User: The target is a DUF6279 family lipoprotein from Pseudomonas.

Target sequence: MCLLAVLALAACTRMDLAYRNLDTLIPWSLDDYLDMNREQKAWFEDQLAEHLRWHCQTQLPGYLPWLDRLQSLVAAQNVSDDTLQALTRDAEEATNAIARQITPSAVTLLRNLTDEQVSALREAFAKDIAKRRREQVAPPLAQQIETRAEKMHDRLKPWLGRVSAEQDAAISRWSAQLGNHNAVALENREHWQQALLTALEHRAEPGFESRITQLLQRREALWSEAYRVDRGNSQAAARALTQAVLALTDAGQRQQLTEQLEKLRARFSALRCLKKQ

Starting binder: DDKYDELYDFFTKNSDNNPLAFFFSFLFDFFGDFDGDVVFDDLLDIIARKADDGDPDADDVLDDFESLINNGDSDDIYLIFFFYGLFMSPLLN

Advisor: All structures and binding changes here are computed from modelled interfaces, not measured.

User: Does the K50M, V61E, F82K mutant lose affinity for the target?

Advisor: Yes, it is predicted to lose a great deal, so the start remains the working design. Binder V61, in helix 4, lies against target T24 and W28, but glutamate keeps only T24. K82 gives up phenylalanine's contact with target F268, while M50 still meets W28, and the binder's pose shifts. Putting charges at two hydrophobic contacts is a plausible cause.

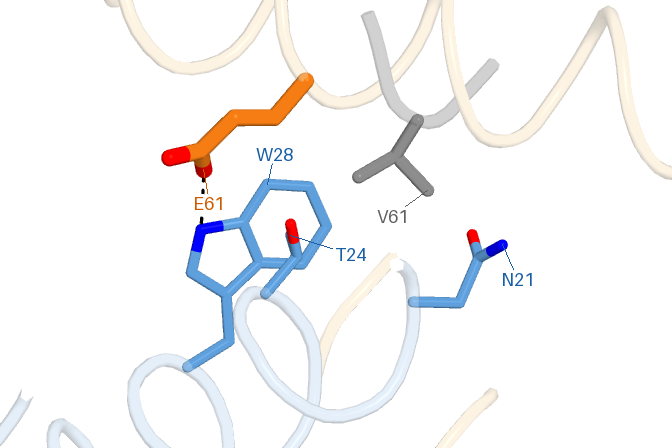
V61E near target N21, T24 and W28, with the old side chain gray, the new one orange and target residues blue. Each close-up shows one of several predicted models, with close polar atoms joined by dashes; the text follows the consensus of the predictions, so the two can differ.

User: Do P19I, F22Q, F26L and D53E together weaken binding?

Advisor: No, they strengthen predicted binding, and this becomes the working design. In binder helix 2, I19 keeps proline's contacts with target W159 and Q260 and adds P158. Q22 leaves target M152, L156 and W159 but lies along R155 and P158, while L26 and the unchanged F30 take up M152. E53 has no lasting contact. The helix may fit better with fewer bulky rings, though no single mutation can be credited.

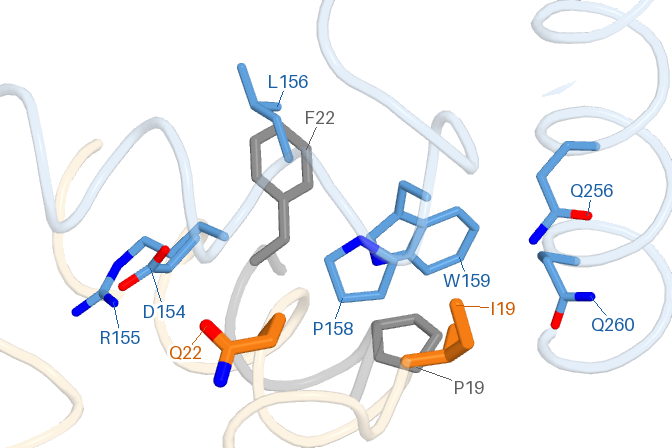
P19I and F22Q near target R155, L156, P158 and W159.

User: With D42P and F83Y, would the binder hold the target more firmly?

Advisor: No, less firmly in the model. Binder D42 loses its salt bridge to target K131, and proline probably strains helix 3. In helix 5, Y83 hydrogen-bonds to target H55 and reaches L52, but lets go of M15, L60, F268 and L271. A hydroxyl may suit this largely nonpolar pocket poorly.

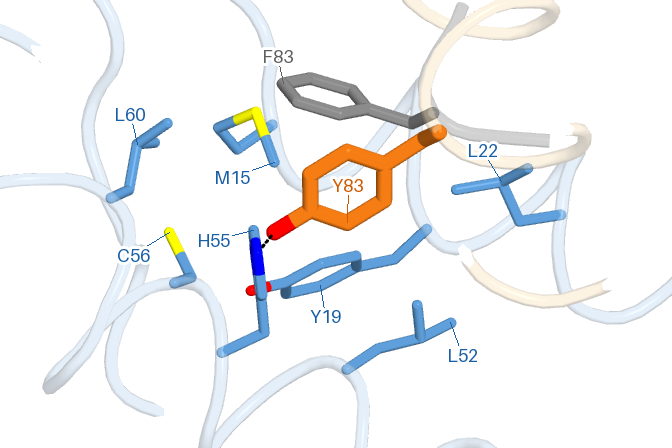
F83Y among target M15, L22, L52, H55 and L60.

User: Do L43Y, K50I and L68F make the binder bind better?

Advisor: No, it is predicted to bind worse. Binder L43 rests on target L25, which the larger tyrosine only grazes. I50 and F68 keep their respective target partners, W28 and L17. Elsewhere, binder D35 loses its salt bridges to target K151 and R155, so the added hydrophobic surface seems to buy little.

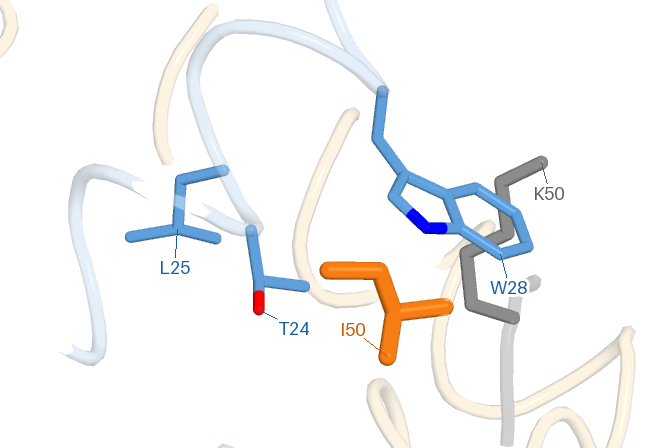
K50I beside target T24, L25 and W28.

User: Would I19L and Y84H strengthen the binder's grip?

Advisor: Yes, the computed grip is stronger, and both enter the working design. Binder L19 keeps the same target partners, P158, W159 and Q260. The smaller H84 preserves tyrosine's contacts with target L25 and I26 and its hydrogen bond to S29. These contacts hardly explain the gain, though the binder's loop at D33 and F34 now also leans on target A185, Y227 and R132.

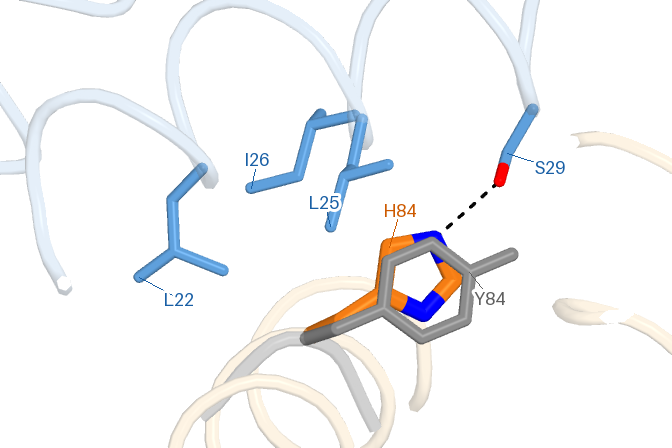
Y84H near target L22, L25, I26 and S29.

User: Does the F31L, I46K mutant lose affinity?

Advisor: Yes, predicted affinity falls. At binder position 31, leucine keeps target A91 but trades T88 for E92 and a backbone hydrogen bond to R231. K46 stays on target W28, leaves S29 and forms a salt bridge with D32. The new polar contacts apparently fail to compensate, and the binder's loop slips off target A185 and R132.

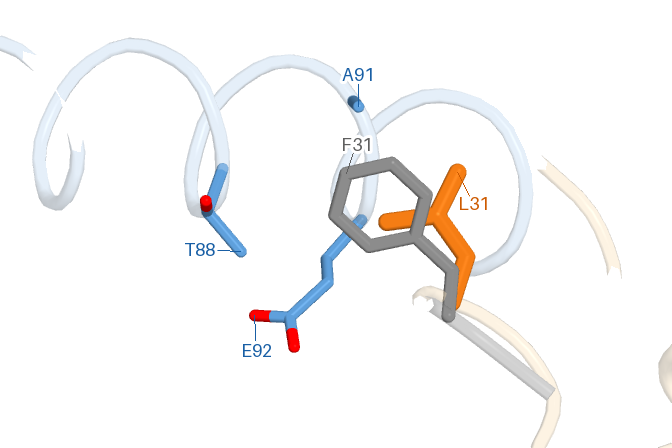
F31L near target T88, A91 and E92.

User: Do F23I and F31Y weaken binding?

Advisor: Yes, severely, according to the prediction. Binder F23 sits among target W66, L70, W159 and L264, and the shorter isoleucine misses W66 and L70. Y31 leaves target T88 and A91 and only brushes R231. Both sites seem to suit phenylalanine, although their effects cannot be separated here.

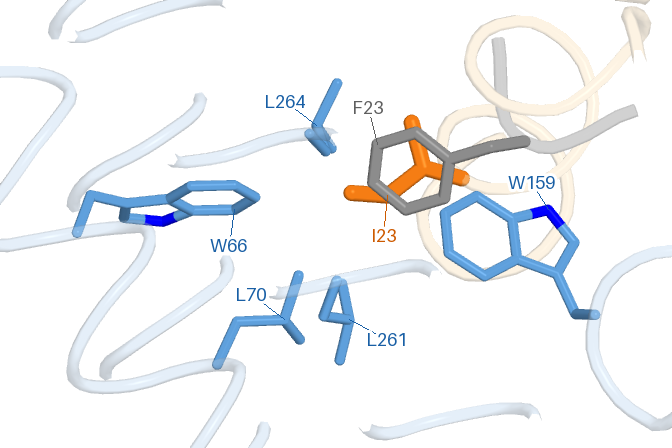
F23I among target W66, L70, W159 and L264.

User: Would D33H, V61A, F83Y and F87T give a firmer hold?

Advisor: No, the modelled hold is far weaker. Binder F87 nestles among target I26, H51, L52, H55 and I98, whereas threonine reaches only I26. H33 loses aspartate's hydrogen bond to target Y227, and A61 no longer reaches T24 or W28. Y83 again gains a hydrogen bond to target H55 while leaving L60, F268 and L271. So much lost nonpolar contact probably accounts for the drop.

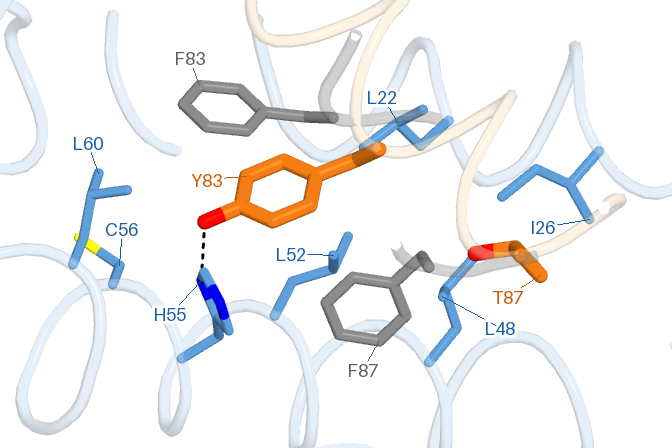
F83Y and F87T near target L22, I26, L52, H55 and L60.

User: Do Q22S, F23R, F87Y and L92M improve binding?

Advisor: No, computed binding is worse. Binder R23 hydrogen-bonds to target Q260 but abandons W66, L70 and L264, and brings its positive charge close to K263. Binder L19 also comes away from target W159 and Q260. S22, Y87 and M92 keep their predecessors' contacts, with Y87 adding target L48 and a hydrogen bond to the H51 backbone, so arginine is the likeliest culprit.

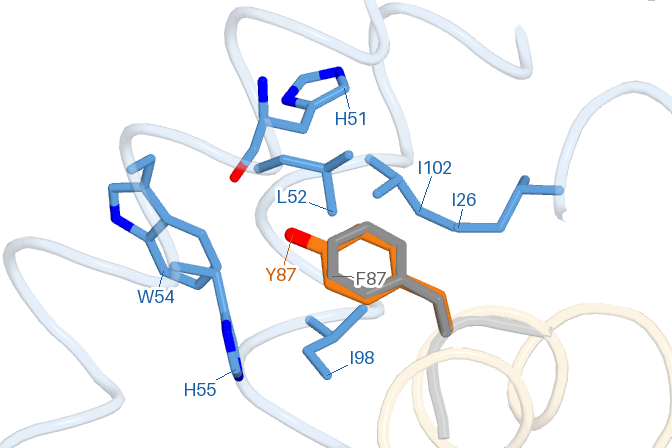
F87Y among target I26, H51, L52, H55 and I98.

User: Would L26I and F30Q tighten the grip?

Advisor: No, the predicted grip loosens. Binder F30 bridges target M152, W174 and A238, while glutamine just skims A238. The neighboring binder residue, I26, moves from target M152 to R155. Neither position now covers the methionine, which likely costs hydrophobic burial.

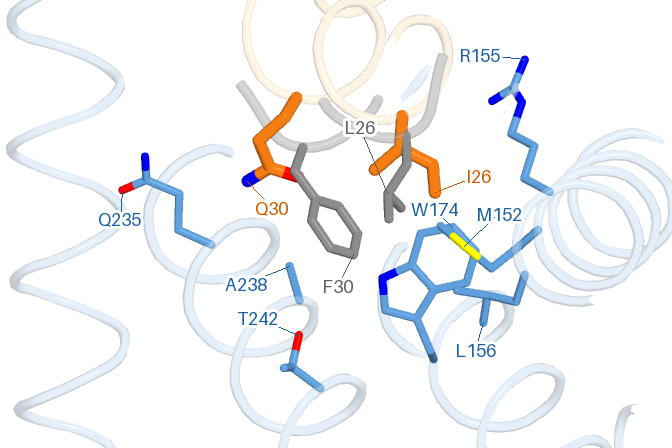
F30Q and L26I near target M152, R155, W174 and A238.

User: Does the R49H, L86V mutant lose affinity?

Advisor: No, predicted affinity is about the same, and the working design is kept. Binder H49 loses arginine's salt bridge to target D32, and the shorter V86 has only faint contact with target Y63 and I98. These interactions may contribute little.

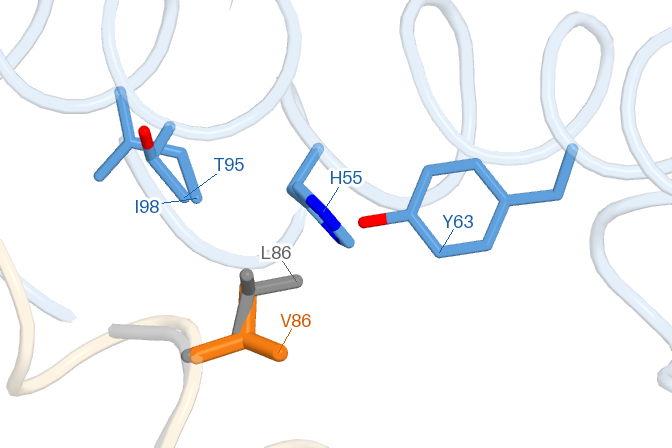
L86V near target Y63, T95 and I98.

User: Do L20A, Q22D, L27V and M88S weaken binding?

Advisor: Yes, modelled binding drops sharply. Binder A20 loses leucine's contacts with target L264 and R267, and D22 keeps R155 but leaves P158. V27 loses a faint touch on target W66. S88 scarcely reaches target I26, where methionine spanned I26, S29 and L30. Every side chain shrinks, probably leaving gaps along binder helices 2 and 5.

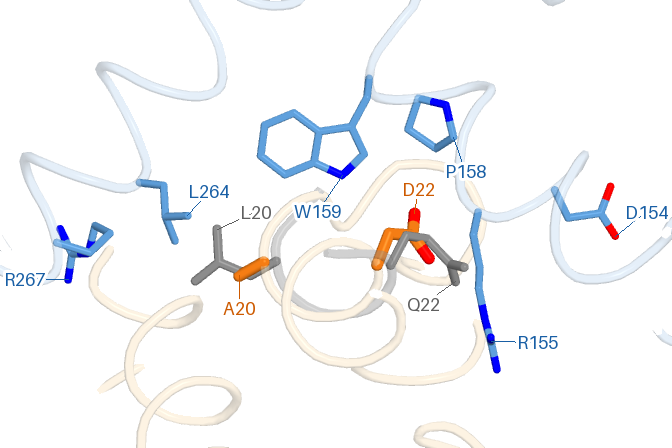
Q22D and L20A near target R155, P158, L264 and R267.

User: With F30Y and D42I, would the binder hold on more firmly?

Advisor: No, it is expected to hold less firmly. Binder Y30 keeps target A238 but swaps M152 and W174 for T88 and a hydrogen bond to Q235, perhaps to satisfy its hydroxyl. I42 cannot replace aspartate's salt bridges to target K131 and R132. Either loss could matter.

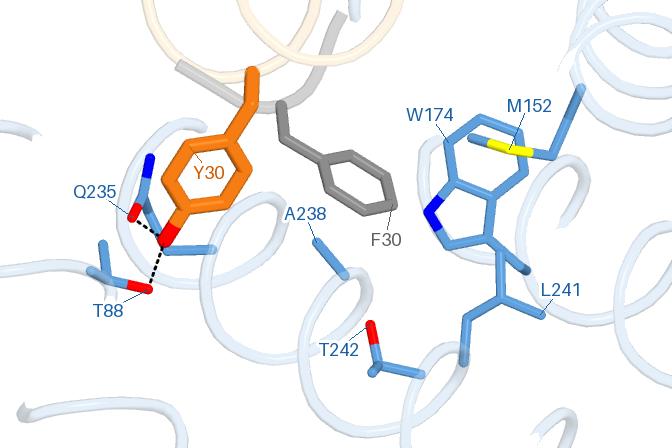
F30Y among target T88, M152, W174, Q235 and A238.

User: Do L20T, F65I, F83M and P90Q make it bind better?

Advisor: No, the prediction is far worse. Binder Q90 keeps target I98 and adds T95, but loses A99 and the backbone hydrogen bond to R219. T20 hardly reaches target L264, and I65 loses already slight contacts. M83 gains target Y19 while leaving L60, F268 and L271. Polar side chains at the largely nonpolar sites around binder positions 20 and 90 may be part of the cost.

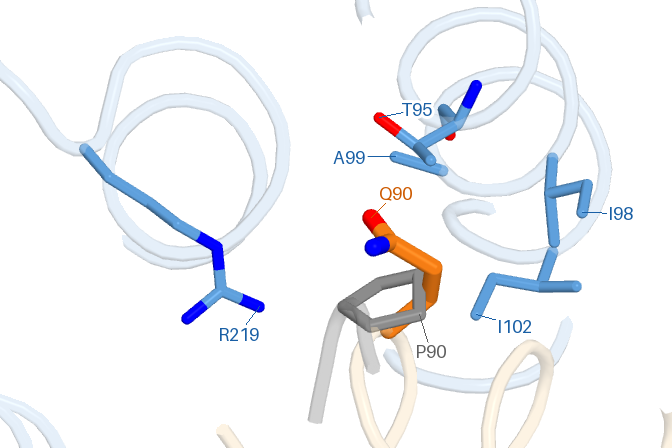
P90Q near target T95, I98, A99 and R219.

User: Would D16K, F83L and P90V strengthen the grip?

Advisor: Yes, predicted binding strengthens, and this becomes the working design. In binder helix 1, K16 replaces a like charge near target D154 with a salt bridge. V90 keeps target I98, A99 and the backbone bond to R219, and adds T95 and I102. L83 retains only target L22, so phenylalanine's wider contacts are evidently dispensable in this combination. The gain plausibly comes from positions 16 and 90, though neither is tested alone.

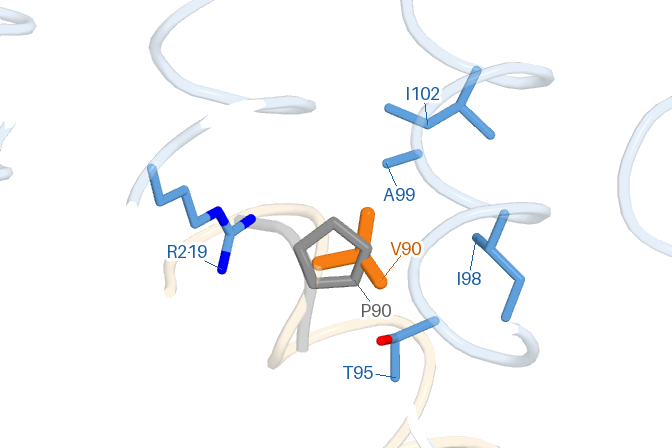
P90V near target T95, I98, A99, I102 and R219.

User: Does the L20I, F30L, D57N, N93S mutant lose affinity?

Advisor: Yes, computed affinity falls. Binder L30 keeps target A238 but misses M152, W174 and L241, suggesting that hydrophobicity without the ring's reach is not enough. At the binder's end, S93 loses target R189 and W192. N57 loosens from target T24, while I20 keeps L264 and adds R267.

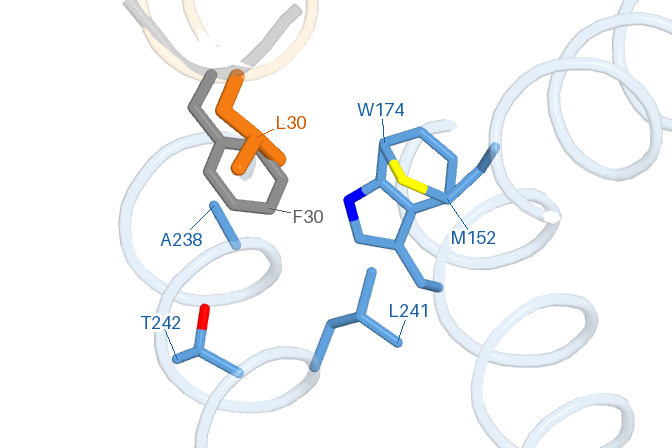
F30L among target M152, W174, A238 and L241.

User: Do L26D and A58L weaken binding?

Advisor: Yes, predicted binding is much weaker. Binder D26 gains a salt bridge to target R155 but leaves M152, while L58 still meets W28. Binder K16 also loses its salt bridge to target D154, and L19 its backbone bond to W159. A charge at this nonpolar spot may unsettle helix 2.

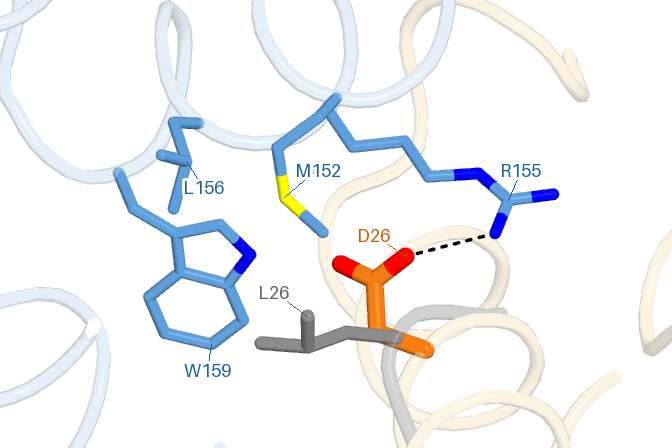
L26D near target M152, R155, L156 and W159.

User: Which design is best overall?

Advisor: The working design carrying D16K, P19L, F22Q, F26L, D53E, F83L, Y84H and P90V. It is predicted to bind far better than the start, with a confidently modelled interface.

Final sequence: DDKYDELYDFFTKNSKNNLLAQFFSLLFDFFGDFDGDVVFDDLLDIIARKADEGDPDADDVLDDFESLINNGDSDDIYLIFFLHGLFMSVLLN

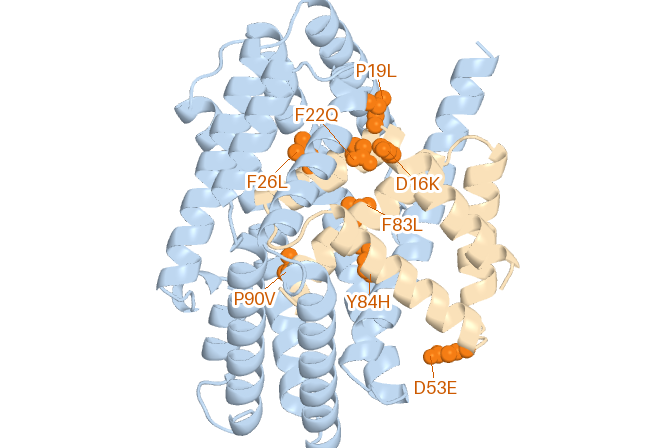
The final complex, with the target pale blue, the binder pale orange and side chains that differ from the start as orange spheres.

User: What does this target want from a binder?

Advisor: The predictions favor hydrophobic side chains along binder helices 2 and 5, though every mutant combines changes, so individual preferences are inferred. Helix 2 does best with phenylalanine at 23 for target W66 and L70, at 30 for M152 and W174, and at 31 for T88 and A91, along with leucines at 19, 20 and 26. Helix 5 favors an aromatic ring at 87 near target L52 and H55, methionine at 88 and valine at 90, and accepts leucine at 83 and histidine at 84. Valine at binder 61 suits target T24 and W28.

Around these, the predictions favor complementary polar groups: binder K16 facing target D154, Q22 along R155, D33 bonding to Y227, and D42 facing K131 and R132. They disfavor shrinking the hydrophobic anchors, putting charges at binder 23, 26 or 61, and trading nonpolar contact for a hydrogen bond, as tyrosine does at 30 and 83.